Mutations in an antibody Fv modelled against the putative septation protein SpoVG

Bacterial SpoVG, the target: MEITEVVVRPVEDEKLRAYVSLTIENALVIKDIKIVEGKNGLFVSMPSRRRKNGKYQDIAHPINSDFRKTIEDHIFNEYKKIMGDAHMAPRAASVESEHAYGEA

Starting Fv: VH: QVQLVQSGAEVKKPGASVKVSCKASGYTFIHHLMNWVRQAPGQGLEWMGWIYPDSGKTNYAQKVQGRVTMTADTSTSTAYMDLRSLRSDDTAVYYCARLPDPPYGNPGGNTAVWGQGTTVTVSS VL: DIVMTQTPLSLSVTPGQPASISCKSSQSVLYEGDVDDLYWYLQKPGQPPQLLIYEASNRASGVPDRFSGSGSGTDFTLKISRVEAEDVGIYYCMQDFEVPFTFGQGTKVEIK

The site centres on the basic target stretch from R50 to D58, gripped by both antibody chains. H: and L: mark heavy- and light-chain residues, unprefixed residues are the target's, and numbering is sequential along each chain. Nothing was assayed, so all structures and binding effects are model predictions. Each round mutates the template, the best design so far.

Round 1 makes H:T28S and H:G108I, and the variant is a predicted equivalent of the template. The pose shifts, and H:28 trades a hydrogen bond to the K39 backbone for packing against S97. H:108 has no steady contact either way.

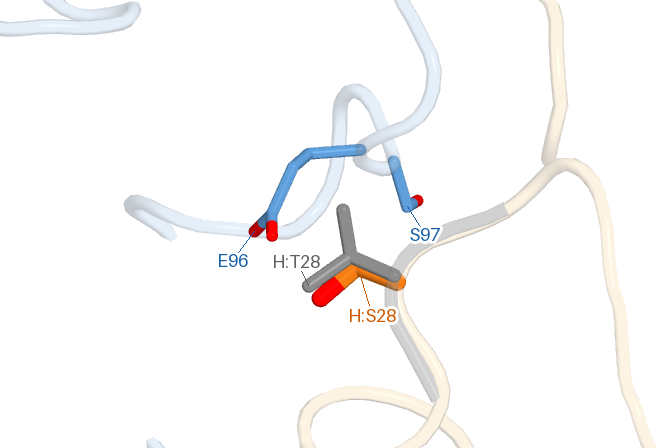
H:T28S near E96 and S97, with old side chains gray, new ones orange and target residues blue. Each close-up shows one of several predicted models, with close polar atoms joined by dashes; the discussion ignores those that don't recur across predictions.

Round 2 introduces H:P103A and L:F101R. The modelled verdict is a severely impaired binder, with no reliable pose. H:P103 lay against D58 and L:F101 grazed N53. An arginine beside this basic stretch may be repelled, though either mutation could be responsible.

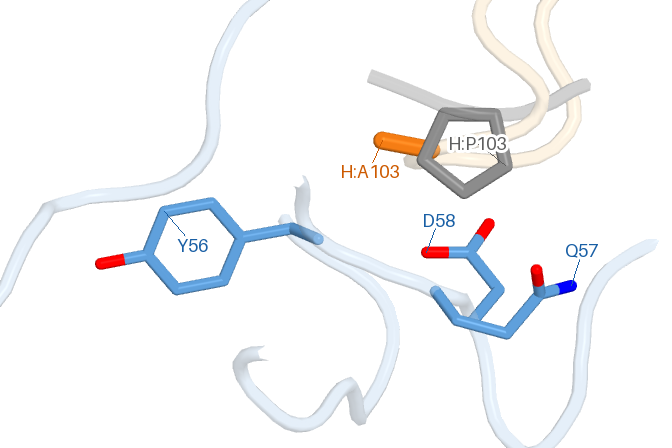
H:P103A with Y56, Q57 and D58.

Once H:H31Y and H:Y52V are made in round 3, the predicted interaction is strengthened. Histidine only skimmed the target, whereas tyrosine, in a shifted pose, packs against K15, V36, F43 and Y101 and hydrogen-bonds to the E37 backbone. Its larger ring probably suits this partly hydrophobic patch. H:V52 gives up a hydrogen bond to Y56 and most contact with R50. Both mutations enter the template.

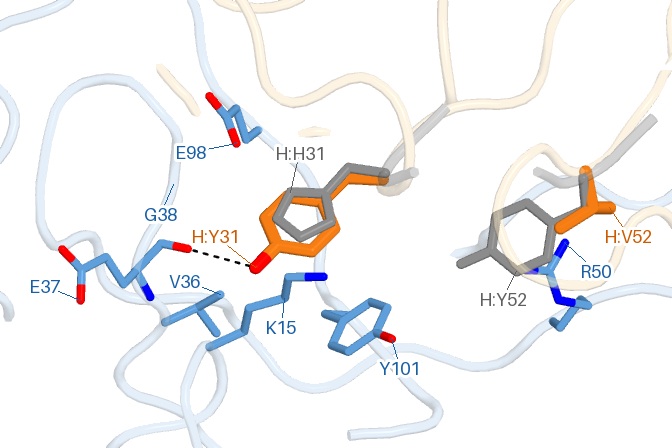
H:H31Y and H:Y52V with K15, V36, E37 and R50.

With L:D37K and L:Y39A in round 4, the Fv is expected to bind far worse. No convincing pose remains. Lysine puts a positive charge where aspartate formed a salt bridge with R51, a likelier cause than losing the light touch of L:Y39 on K55.

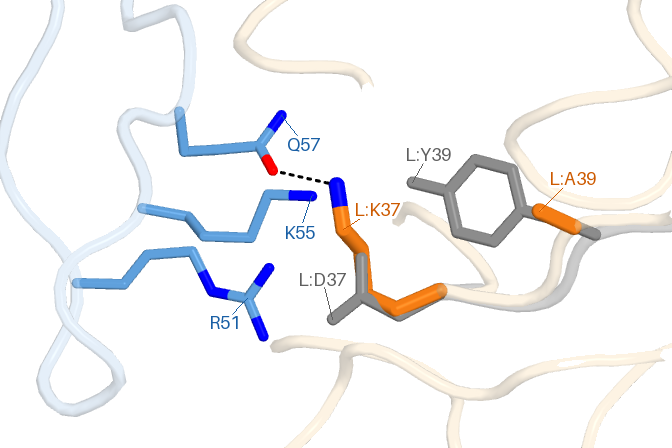
L:D37K and L:Y39A with R51, K55 and Q57.

The round 5 variant, H:R98H with L:D37T, is a much weaker predicted binder and cannot be placed reliably. Neutral threonine also forfeits the R51 salt bridge. H:R98 made no steady contact, but might support its own loop.

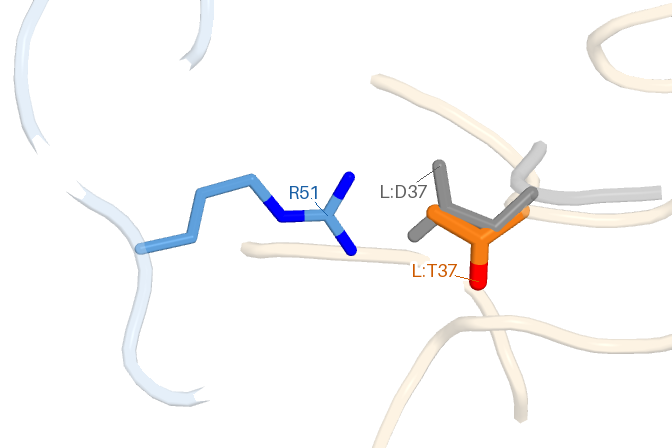
L:D37T beside R51.

For H:T28R and H:G105I in round 6, the computed verdict is impaired binding. H:28 loses hydrogen bonds to K39 and E98, and H:105 its backbone bond to R68. The pose moves, pulling H:Y31 off V36, E37 and F43. Either larger side chain may fit poorly.

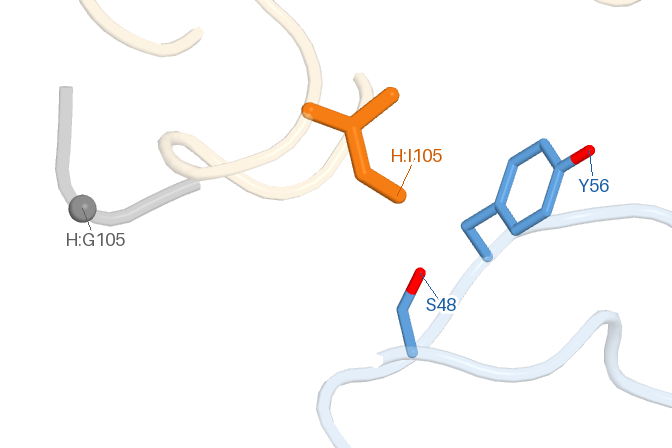
H:G105I with S48 and Y56.

After H:T28G and L:E98L in round 7, predicted binding is about preserved. L:98 loses only a faint contact with N53. The H:T28 bonds and the same H:Y31 contacts disappear again, so those losses alone do not explain round 6.

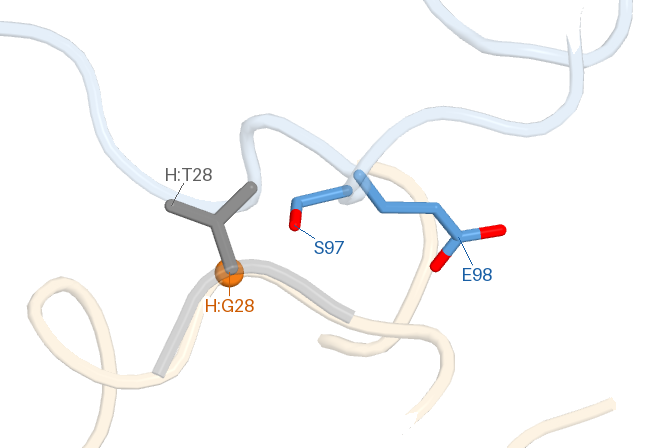
H:T28G with S97 and E98.

With H:Y104F and H:G105S, the round 8 model binds about as well as the template. H:104 remains marginal, while serine keeps the backbone bond to R68 and touches M46. A small residue apparently fits at H:105.

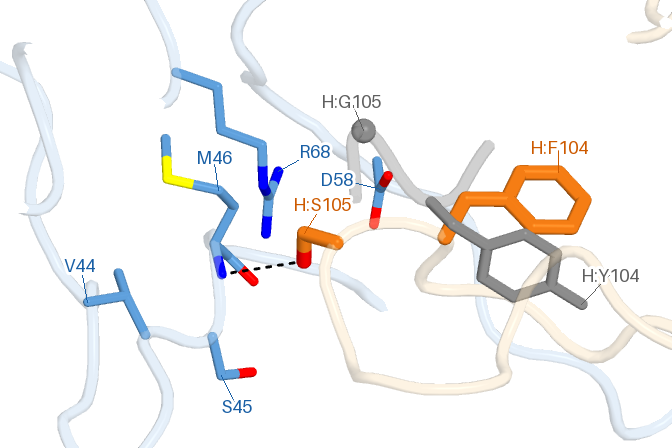
H:Y104F and H:G105S with M46, D58 and R68.

Round 9 combines H:D101N and L:Y31D, giving a far weaker predicted binder without a dependable pose. H:D101 lay against K55, while L:Y31 hydrogen-bonded to R49 and packed on R51 and Q57. Losing either the charge near lysine or the ring could be responsible.

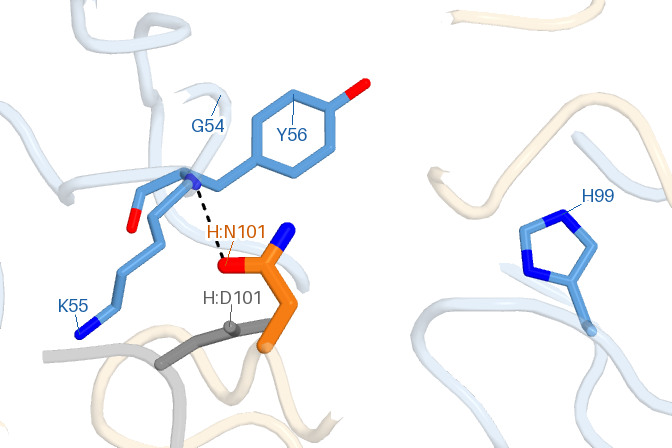
H:D101N with G54, K55 and Y56.

Round 10 brings H:D101R, L:E32Y and L:D37Y. The predicted verdict is severe impairment, and no pose is trustworthy. These acidic residues faced K55, R49 and R51 respectively, the latter two through salt bridges, so charge complementarity is probably lost.

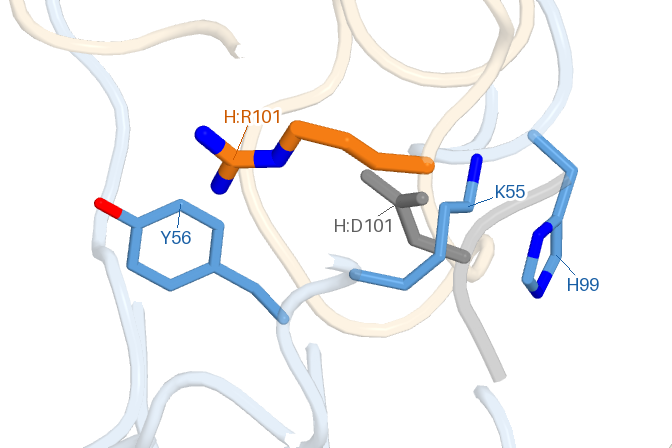
H:D101R with K55, Y56 and H99.

Once H:Y104N and L:E98L are made in round 11, the modelled interaction is essentially unchanged. Asparagine hydrogen-bonds to D58 and meets H61, both of which tyrosine only brushed, while H:T28 releases K39. The acid at L:98 again seems dispensable.

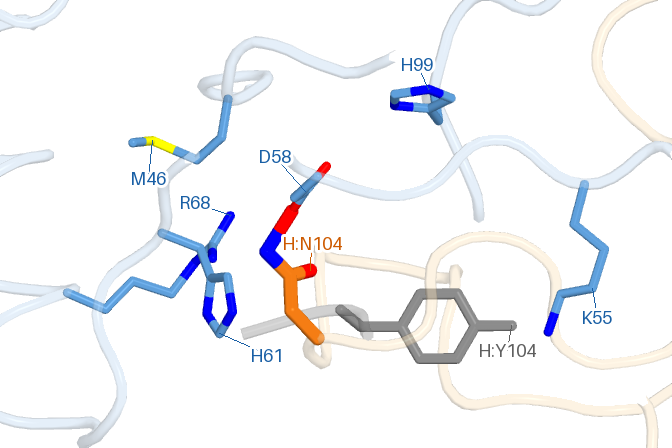
H:Y104N with D58, H61 and R68.

With H:D101S, L:D37Y and L:F97R in round 12, binding is expected to be much worse, and the pose is unresolved. The acids facing K55 and R51 are gone, and arginine occupies a position whose backbone bonded to R51, plausibly adding repulsion.

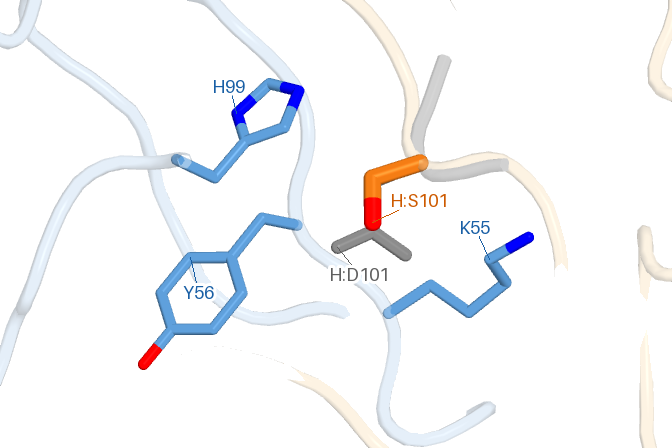
H:D101S with K55, Y56 and H99.

The round 13 variant, H:P103R, H:N106Y and L:F97Y, is predicted to bind more strongly than the template. In a shifted pose, H:106 goes from no steady contact to packing on F43 and S45, plausibly extending the aromatic cover of that patch. H:103 moves from Q57 and H61 to Y56, L:97 adds a backbone bond to N53, and H:Y104 settles against M46, P62 and R68. All three mutations are kept, their separate contributions unknown.

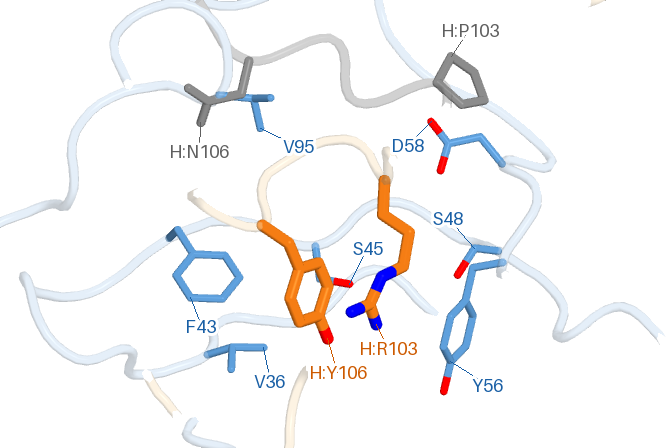
H:P103R and H:N106Y with F43, S45, Y56 and D58.

For H:Y104L and L:E32R in round 14, the computed verdict is a greatly impaired binder with no credible pose. H:Y104 is by now well engaged, with hydrogen bonds to D58, R68 and E72, and leucine lacks its ring and hydroxyl. L:E32R replaces the R49 salt bridge with like charges. Either could be costly.

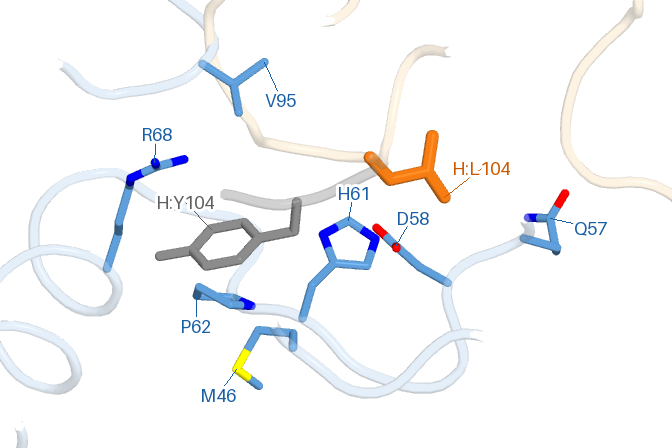
H:Y104L with M46, D58, H61, P62 and R68.

Once H:Y106D and L:Y31R are made in round 15, the predicted interaction is badly undermined. Aspartate abandons F43 and S45. L:R31 loses the tyrosine's contacts with R49 and Q57 and sits close to R51, where repulsion is likely.

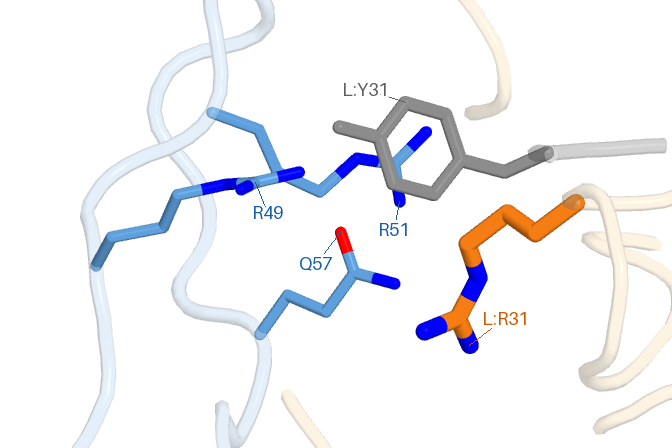
L:Y31R with R49, R51 and Q57.

With the reversions H:Y31H and H:Y106N in round 16, the Fv is expected to bind far worse. Both positions leave the surface formed by V36, F43 and S45 and turn to Y101 near the target's C-terminus. At least one of these tyrosines therefore appears important.

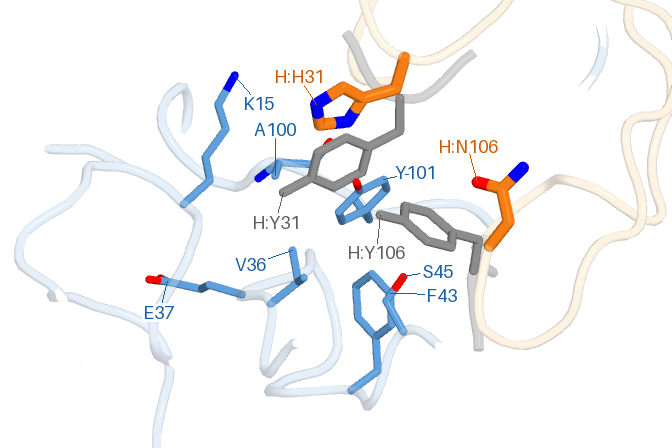
H:Y31H and H:Y106N with V36, F43, S45 and Y101.

The round 17 variant, H:I30T with H:P102S, is a stronger predicted binder than the template. Proline only grazed Y56, whereas serine forms backbone-to-backbone hydrogen bonds with Y56 and D58 and packs on Q57. Removing proline frees an amide hydrogen, which probably helps the loop pair with this strand. H:Y104 shifts from M46 and P62 toward D58, and H:30 has no steady contact before or after. Both mutations are retained.

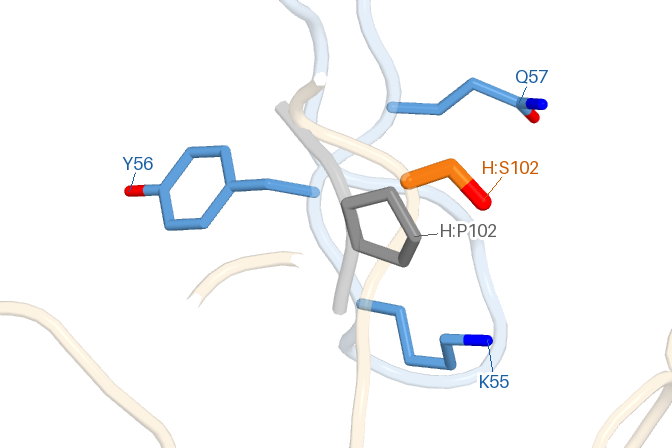
H:P102S with K55, Y56 and Q57.

For H:Y104R and H:G109A in round 18, the modelled verdict is severe impairment. Arginine keeps the backbone bonds to D58 and R68, packing on D58 is lost at H:103 and H:104, and H:109 stays out of contact. These modest changes do not explain so large a drop.

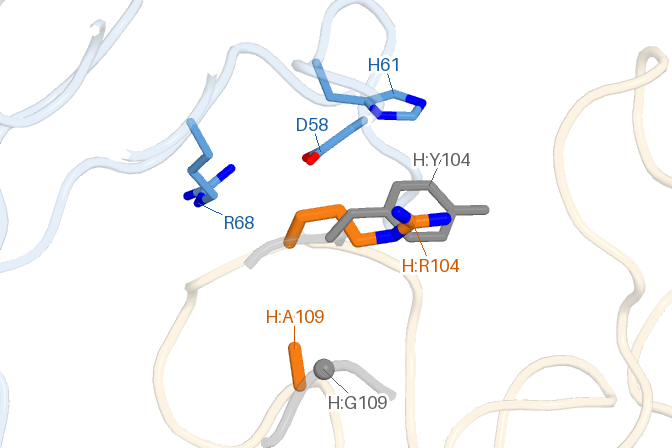
H:Y104R and H:G109A with D58, H61 and R68.

The best design comes from round 17 and carries H:I30T, H:H31Y, H:Y52V, H:P102S, H:P103R, H:N106Y and L:F97Y. It is predicted to bind far better than the starting Fv, with moderate confidence in its interface.

Final Fv: VH: QVQLVQSGAEVKKPGASVKVSCKASGYTFTYHLMNWVRQAPGQGLEWMGWIVPDSGKTNYAQKVQGRVTMTADTSTSTAYMDLRSLRSDDTAVYYCARLPDSRYGYPGGNTAVWGQGTTVTVSS VL: DIVMTQTPLSLSVTPGQPASISCKSSQSVLYEGDVDDLYWYLQKPGQPPQLLIYEASNRASGVPDRFSGSGSGTDFTLKISRVEAEDVGIYYCMQDYEVPFTFGQGTKVEIK

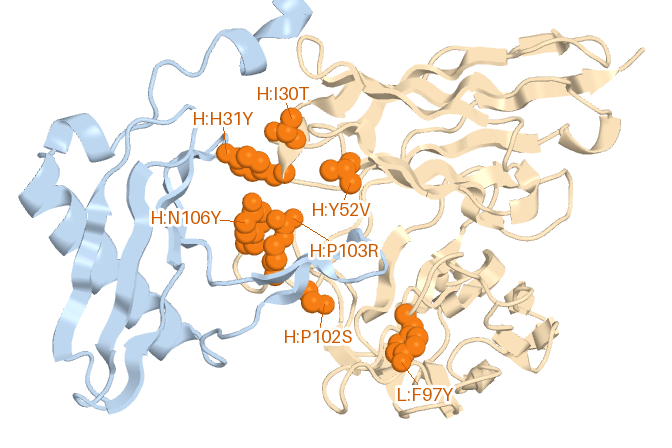
The final complex, with the target pale blue, the binder pale orange and side chains that differ from the start as orange spheres.

The predictions favor acidic residues facing the basic stretch: L:E32 at R49, L:D37 at R51, and H:D101 and L:D96 at K55. They favor aromatic rings alongside it, with L:Y31 on R51 and Q57 and H:W50 on N53 and G54, and tyrosines at H:31 and H:106 over V36, F43 and S45. The backbone of H:102 to H:104 should be free to bond with Y56, D58 and R68, with serine at H:102 and, in this pose, tyrosine at H:104. H:28 accepts small residues and L:98 needs no charge. The models argue against removing the acids at L:32, L:37 or H:101, stripping the rings from L:31, H:31 or H:106, and placing positive charge near R49, R51 or K55. Because mutations were always combined, each single-position preference remains an inference.